Engineer: The target is a nuclear transport factor 2 family protein from Sciscionella: MSNTPNAGQVLRNCVELLEQGQFTEAIERYYADDVVVEHAFGIADPSRWEGKRALLEHLANAGPSTAREFHVRNVVLYEGADPEVAIVEWDTEGVSAVGKPFKAANLLVARVRGGRIVHSRDYHDHLRLAAANDALPGLVEALS

The starting binder is a nanobody: EVQLVESGGGLVQAGGSLRLSCVASGIKSNLLVNAWYRQPPGNERDWVATISRRHTKYADSVKGRFTVSRDNAKNTLYLQMNSLEPEDTATYYCWDFLREIWGQGTLVTVSS

Predicted structure:
Amino acid sequence: MSNTPNAGQVLRNCVELLEQGQFTEAIERYYADDVVVEHAFGIADPSRWEGKRALLEHLANAGPSTAREFHVRNVVLYEGADPEVAIVEWDTEGVSAVGKPFKAANLLVARVRGGRIVHSRDYHDHLRLAAANDALPGLVEALS
Amino acid sequence: EVQLVESGGGLVQAGGSLRLSCVASGIKSNLLVNAWYRQPPGNERDWVATISRRHTKYADSVKGRFTVSRDNAKNTLYLQMNSLEPEDTATYYCWDFLREIWGQGTLVTVSS
């Protein structure tokens, strides 16, 4: 029997680090070198990162949250019939940079092989975040 | 890889002016929705101004003194800061809303 954890356990371990704000460690430990990460609702380039190095460079530029308060809540993990796939959903909630409260739903579909995430399709609520930051007109312009 | 790089910070006396620049590199499309933030020493980052193609918005504390603009041909965001006050002392960061990345920051120090 392999002692490689299944997709659910890998994603659970990864999420525990993410909840603690340990983003670099989560990527280093639980993402494959050749991982592909996609933002399914991404509006601007890039919305796809190929390789762990590209993802870590993006994270370095992502820096701290713009929010005055930022919390991860309501984390729920799902495992399905495909043993390589796990799904996690969660809420981000807090107070925006301009002082508006927000709550946004998020979902991530991960494929895991060899104990590491090889593909991740991430879904974020850009509309609620843009509205909370008084940026909704700019988002409408970007899509028009 | 997409990067934002700020410049133009420095030491200035109260009442003075500075112009900050933020150059985006590695993007395939134009700048779309961008903002300036600032982080006073020992504090959190505060929103300063937002700009999109047809809209600008400013924090109350800087309205009338600061002007955000951009040059899409150069993928460059600007912040003109006039009538500077000591409370404007901070590291100034540019932000790209849609790409969710920061620049590395440029320090502005306003002496009394």
């Amino acid at each position: 029997m392999s002692n490689t954890p299944n997709a659910g356990q890998v994603l659970r371990n990864c999420v525990e680090l993410l909840e603690q704000g340990q983003f670099t460690e989560a990527i280093e430990r639980y993402y494959a070198d050749d991982v592909v990460v996609e933002h399914a609702f991404g509006i601007a380039d890039p919305s796809r990162w190929e390789g762990k190095r590209a993802l870590l460079e993006h994270l370095a530029n992502a820096g701290p949250s713009t929010a005055r308060e930022f919390h991860v809540r309501n984390v729920v993990l799902y495992e399905g019939a495909d043993p390589e796939v796990a799904i996690v959903e969660w809420d981000t909630e807090g107070v925006s940079a301009v002082g508006k409260p927000f709550k946004a739903a998020n979902l991530l579909v991960a494929r895991v092989r060899g104990g590491r995430i090889v593909h991740s399709r991430d879904y974020h609520d850009h509309l609620r975040l843009a509205a909370a930051n008084d940026a909704l007109p700019g988002l409408v312009e970007a899509l028009s | 890889e997409v990067q934002l790089v700020e410049s133009g910070g420095g030491l200035v006396q109260a009442g003075g002016s500075l112009r900050l620049s933020c150059v985006a590199s590695g993007i395939k499309s134009n700048l779309l929705v961008n903002a300036w933030y600032r982080q006073p020493p020992g504090n959190e980052r505060d929103w300063v101004a937002t700009i999109s193609r047809r809209h600008t918005k400013y924090a109350d504390s800087v309205k009338g003194r600061f002007t955000v603009s951009r040059d899409n041909a150069k993928n460059t965001l600007y912040l003109q800061m006039n009538s500077l006050e000591p409370e404007d002392t901070a590291t100034y960061y540019c932000w790209d809303f849609l790409r969710e990345i920061w620049g590395q920051g440029t320090l502005v120090t306003v002496s009394s």

Where do they meet?

Analyst: The site includes the target's Ile43 to Asp45 loop, the stretch from Asn61 to Thr66, Ala97 and Val98, and a mostly helical region from His126 to Ala142. The nanobody uses its framework as well as its three CDR loops. Numbering is sequential along each chain, not by an antibody scheme. All structures and binding changes here are computed, with none measured in a lab.

Engineer: Taking the starting nanobody as the parent sequence, what does I27T+R99G do?

Analyst: Predicted binding is far weaker, and the mutant has no reliable placement on the target. In the parent sequence, CDR1's Ile27 only grazes target Asp45, while CDR3's Arg99 rests against target Ala44 and holds Asp45 by a salt bridge and a hydrogen bond to its backbone. Glycine can supply no such side chain, which is a plausible cause, though the two replacements aren't separated.

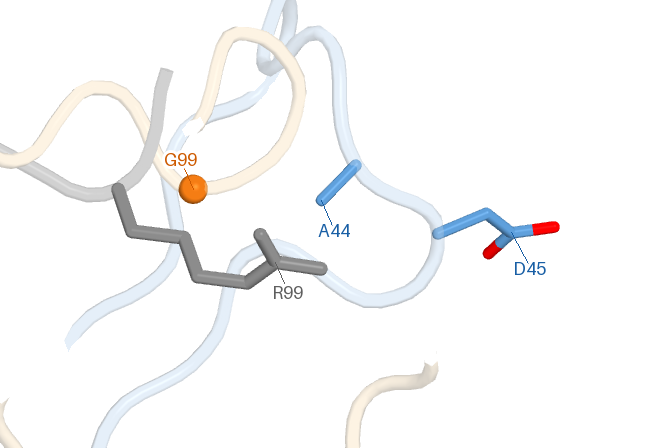
R99G beside target Ala44 and Asp45, with the old side chain gray, the new one orange and target residues blue. In every panel, a dashed line is a polar contact in that particular model; the description keeps to bonds found in a majority of the models.

Engineer: And H55W+R99Y?

Analyst: This mutant is also predicted to bind far more weakly, with no trustworthy pose. CDR2's His55 originally lies against target Pro137 and hydrogen-bonds to Glu141. Tryptophan may be too bulky there, and tyrosine at 99 cannot form the salt bridge to target Asp45. Either could be responsible.

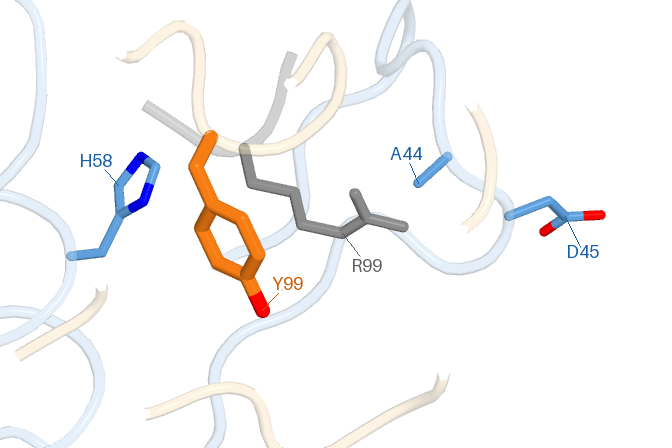
R99Y near target Ala44, Asp45 and His58.

Engineer: What about N30D+R53P?

Analyst: Predicted binding is weaker. CDR1 position 30 makes no lasting contact as either residue. In CDR2, proline touches target Glu141 and Ala142 but loses Arg53's backbone hydrogen bond to Glu141, as expected for a residue without a backbone NH. Elsewhere, binder Glu44 gains a salt bridge to target Arg68, while framework contacts with target Pro64 and Thr66 disappear, suggesting a shifted fit.

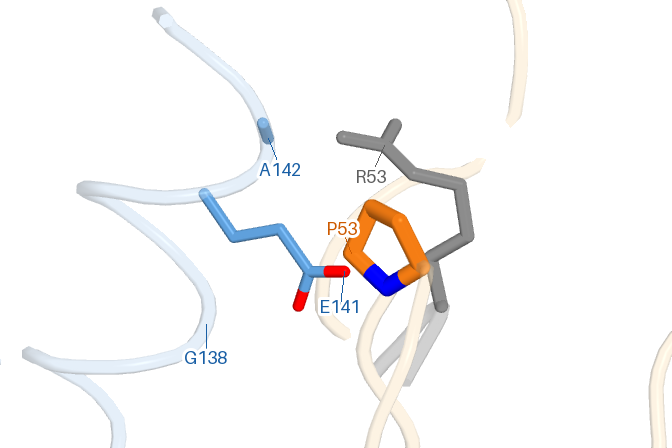
R53P with target Gly138, Glu141 and Ala142.

Engineer: How does K28N+T56I fare?

Analyst: It is predicted to bind more tightly and becomes the parent sequence. CDR1's Asn28 only brushes target Asp45, and the backbone hydrogen bonds to it from binder residues 28 and 29 are gone. CDR2 position 56 has no persistent contact before or after. Binder Glu1 no longer sits near target Glu57, which may relieve repulsion, but the contacts don't clearly explain the gain or assign it to either replacement.

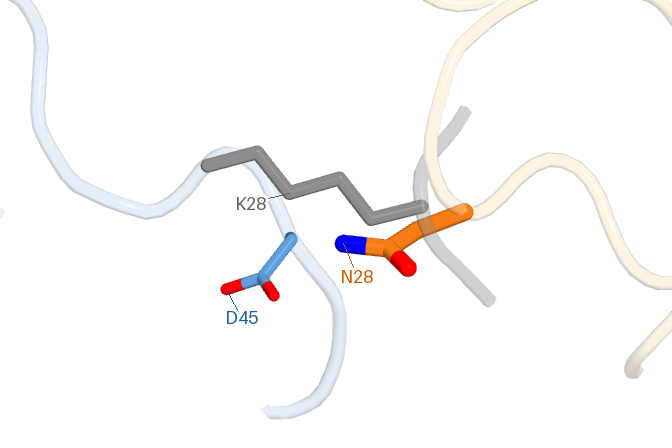
K28N beside target Asp45.

Engineer: What happens with R53T+R54L?

Analyst: Predicted binding is much weaker. Both CDR2 positions keep their backbone hydrogen bonds to target Glu141, and Thr53 even adds a hydrogen bond. However, binder His55 loses its bond to Glu141, and Lys57 and Phe97 lose contact with target Asp134 and Ala130, respectively. Removing two positive charges beside an acidic residue may contribute.

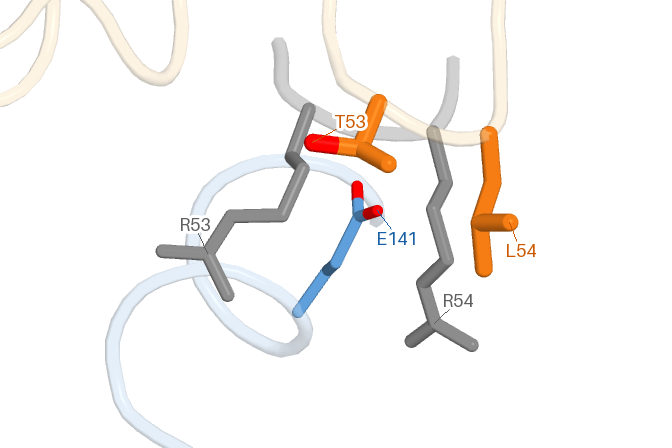
R53T and R54L around target Glu141.

Engineer: And R54K alone?

Analyst: Predicted binding is essentially unchanged, so Arg54 stays. Lysine keeps the positive charge, the backbone hydrogen bond and the close contact with target Glu141.

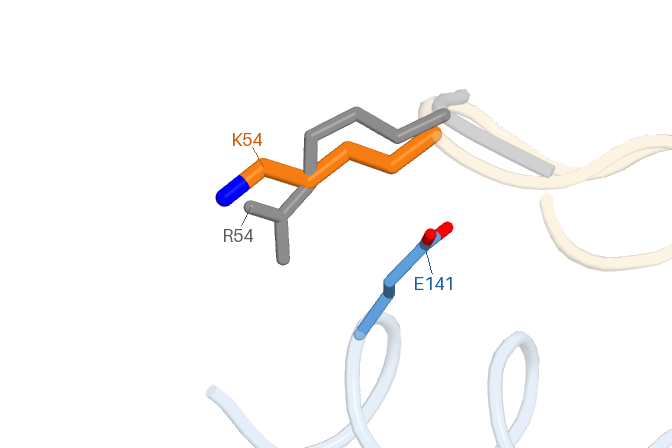
R54K next to target Glu141.

Engineer: What does V33L do in CDR1?

Analyst: Predicted binding is stronger, and this mutant is the new parent sequence. Valine touches target Gly138, whereas leucine reaches Leu139 as well. Binder Leu98 also gains contact with target Ala142. The longer nonpolar side chain probably fills the space against this helix better, where glycine leaves room.

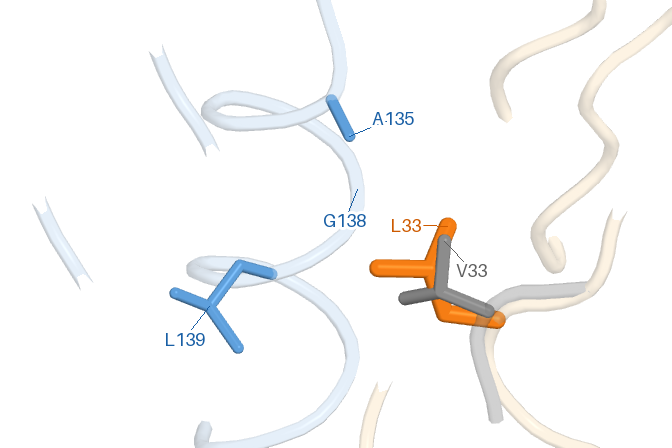
V33L facing target Ala135, Gly138 and Leu139.

Engineer: How about R53Q?

Analyst: It is predicted to bind about as tightly, and the parent sequence stands. Glutamine preserves the backbone hydrogen bond and the fit against target Glu141, so the charge at 53 seems dispensable by itself.

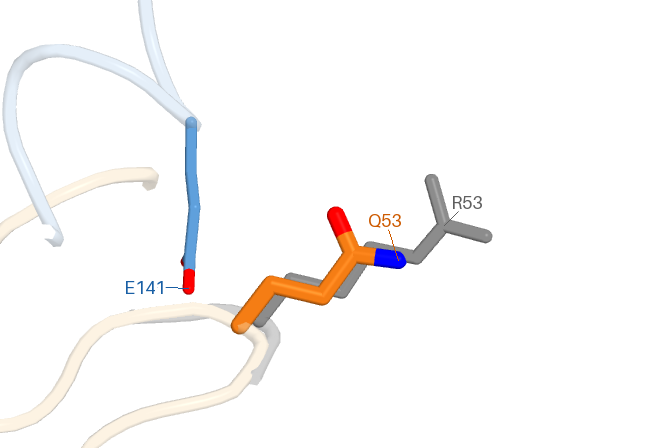
R53Q alongside target Glu141.

Engineer: And E100D, in CDR3?

Analyst: That mutant is predicted to bind much more weakly. Glu100 only skims target Asn61, Ala62 and His126, while the shorter aspartate settles against Ala62. Meanwhile, binder Arg45, Leu98 and Ile101 lose their respective contacts with target Pro64, Ala142 and Asn61. Drawing the charge closer to the backbone may disturb how the loop sits.

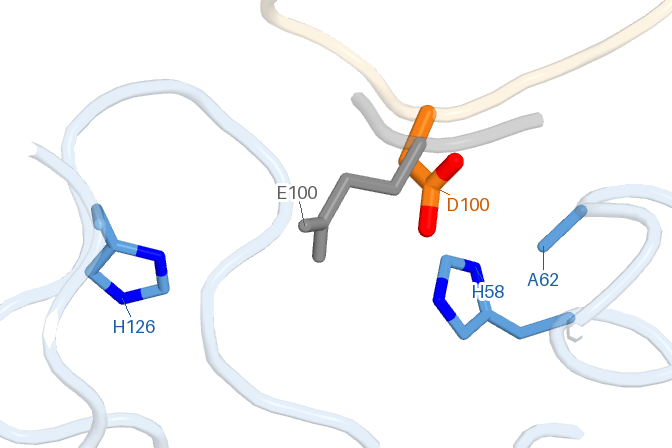
E100D among target His58, Ala62 and His126.

Engineer: What comes of L32D?

Analyst: There is no real change in predicted binding, and Leu32 is retained. This CDR1 position touches target Ala142 as either residue, so it apparently needn't be hydrophobic.

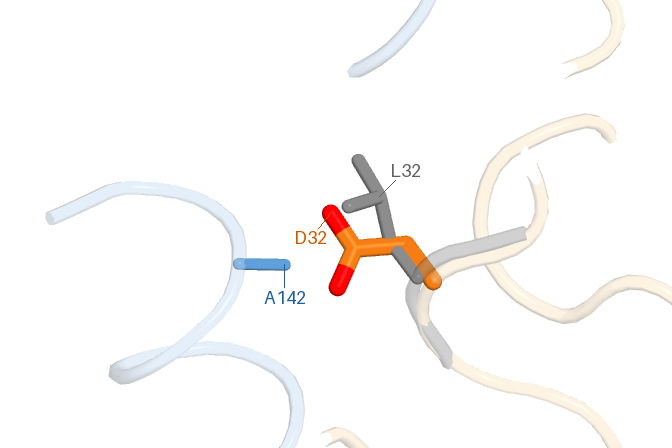
L32D beside target Ala142.

Engineer: What about L33Y+E100Q?

Analyst: Predicted binding is far weaker, and no dependable pose emerges. Leu33 fits against target Gly138 and Leu139, where a tyrosine ring might be too large. Glutamine removes the charge from the lightly touching position 100. This mutant alone can't tell us which matters.

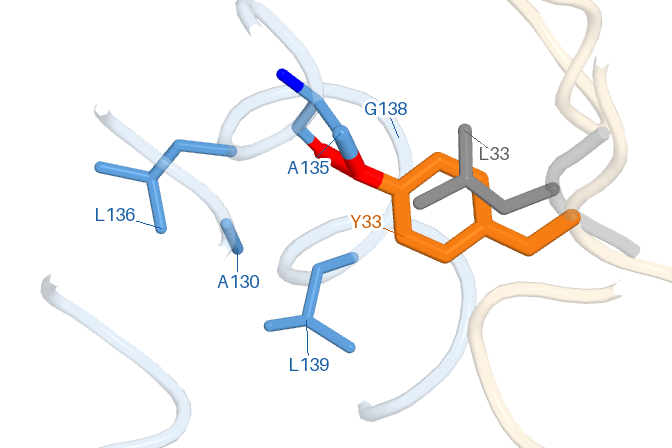
L33Y with target Ala130, Ala135, Gly138 and Leu139.

Engineer: And S52N, in CDR2?

Analyst: This single replacement makes predicted binding far weaker and leaves the nanobody's position uncertain. Ser52 hydrogen-bonds to target Glu141. Asparagine can donate hydrogen bonds too, so its extra size or different geometry is the likely problem.

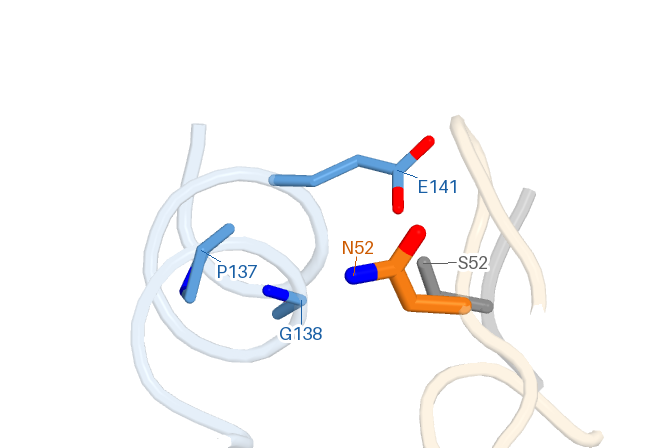
S52N laid onto the parent sequence's pose, near target Pro137, Gly138 and Glu141.

Engineer: How does R54K+I101P do?

Analyst: It is predicted to bind far more weakly. Lys54 keeps the backbone bond to target Glu141, though not the salt bridge that Arg54 makes in some models. In CDR3, proline gives up Ile101's contact with target Asn61, and neighboring Trp102 loses its backbone-to-backbone hydrogen bond with that residue. R54K was neutral on an earlier parent sequence, so proline distorting the backbone is the likelier cause.

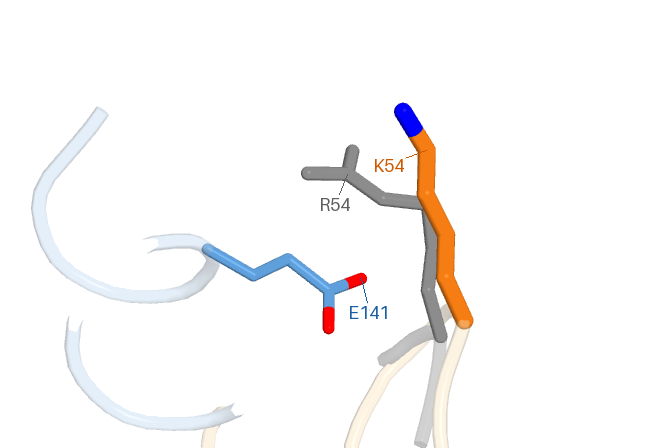
R54K against target Glu141.

Engineer: What does L32Y+L98W give?

Analyst: Much weaker predicted binding, without a convincing pose. In the parent sequence both leucines touch target Ala142, and CDR3's Leu98 also reaches Ile43. Two aromatic rings may overcrowd that shared space, although neither is tested alone.

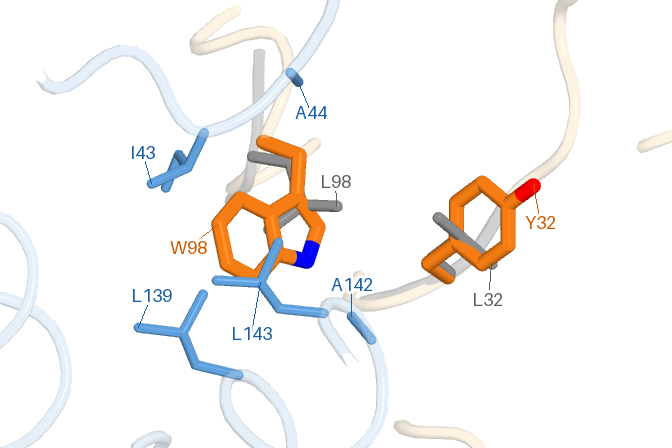
L32Y and L98W laid onto the parent sequence's pose, near target Ile43, Leu139 and Ala142.

Engineer: And S52I+L98M?

Analyst: Again predicted binding is far weaker, and the arrangement of the complex is unresolved. Isoleucine lacks the hydroxyl that Ser52 offers target Glu141, and methionine changes the shape lying between target Ile43 and Ala142. Given the S52N result, position 52 could account for this, so methionine's own effect is unknown.

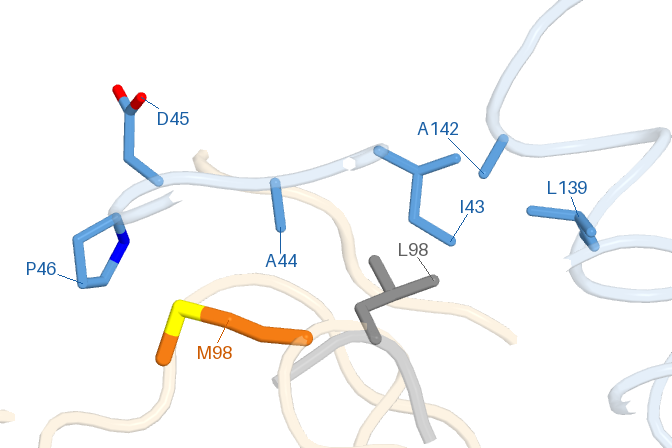
L98M near target Ile43, Leu139 and Ala142.

Engineer: What about R53Y?

Analyst: The mutant is predicted to bind much more weakly. Tyrosine keeps the backbone bond and contact with target Glu141, yet binder Tyr37, Arg45 and Leu98 come away from target Thr66, Pro64 and Ala142, respectively. Since neutral glutamine is tolerated, the rigid ring may be shifting the nanobody, though the local contacts don't show how.

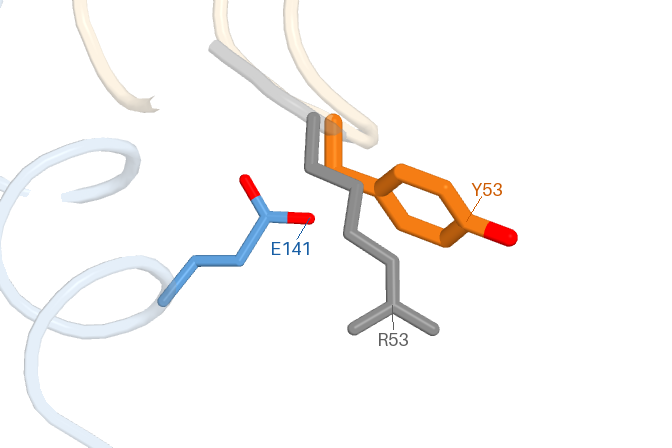
R53Y beside target Glu141.

Engineer: How does H55N compare?

Analyst: Predicted binding stays about level, so His55 remains. Asparagine gives up the contact with target Pro137 and hydrogen-bonds to Glu141, apparently an even trade.

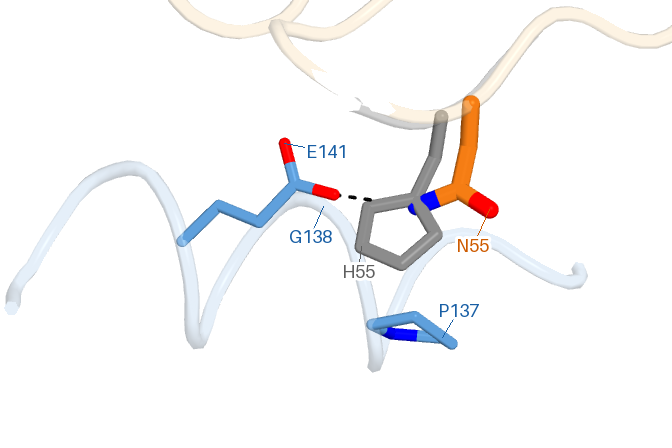
H55N with target Pro137, Gly138 and Glu141.

Engineer: And L32K+E100Q?

Analyst: This mutant is predicted to bind more tightly and takes over as the parent sequence. Lys32 keeps the contact with target Ala142 and adds a hydrogen bond to its backbone, a good use of an amine near the end of a helix. Gln100 still only grazes target Asn61 and Ala62, and binder Phe97 gains contact with target Leu129. The credit can't be divided, but glutamine's presence here points to L33Y as the trouble in the earlier pair.

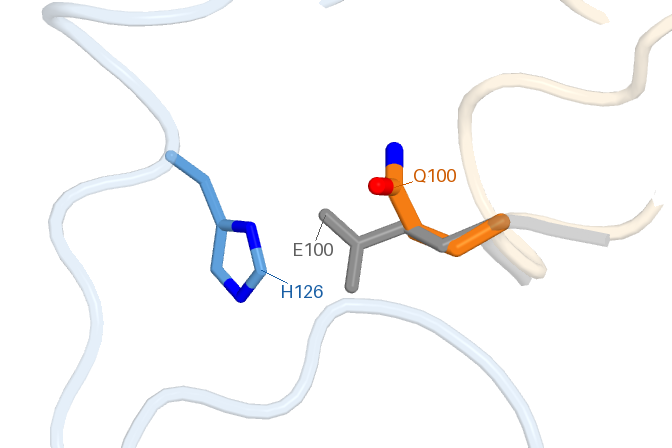
E100Q near target His126.

Engineer: Which design is best overall?

Analyst: That last mutant, carrying K28N+L32K+V33L+T56I+E100Q. Its predicted binding is far stronger than the starting nanobody's, and its interface is modelled with confidence.

Its sequence is: EVQLVESGGGLVQAGGSLRLSCVASGINSNLKLNAWYRQPPGNERDWVATISRRHIKYADSVKGRFTVSRDNAKNTLYLQMNSLEPEDTATYYCWDFLRQIWGQGTLVTVSS

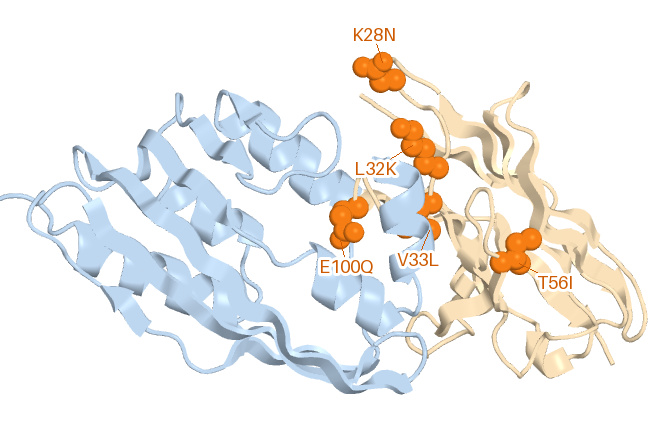
The whole final complex, with the target pale blue, the binder pale orange and side chains that differ from the start as orange spheres.

Engineer: So what does this target want from a binder?

Analyst: The predictions favor a CDR2 that surrounds target Glu141 with hydrogen bonds, from a small serine at 52, the backbone at 53 and 54, and histidine or asparagine at 55. Arginine or glutamine suits 53, and arginine or lysine suits 54. Binder Lys57 pairs with target Asp134.

Against the neighboring nonpolar surface, they favor leucine at 33 for target Gly138 and Leu139, with Leu98 spanning target Ile43 and Ala142, and Phe97 on target Leu129 and Ala130. Lysine at 32 and glutamine at 100 are favored as a pair. Binder Ile101 and Trp102 hold the target's Asn61 to Thr66 stretch, supported by framework Tyr37, Arg45 and Trp95, while Trp47 covers target Ala97 and Val98. Those framework residues are never varied here.

The predictions disfavor enlarging Ser52, tyrosine at 53 and aspartate at 100. With less certainty, because the replacements come in pairs, they also argue against proline at 53 or 101, large aromatics at 32, 33, 55 or 98, and losing Arg99, even though that arginine makes no steady contact in the final model.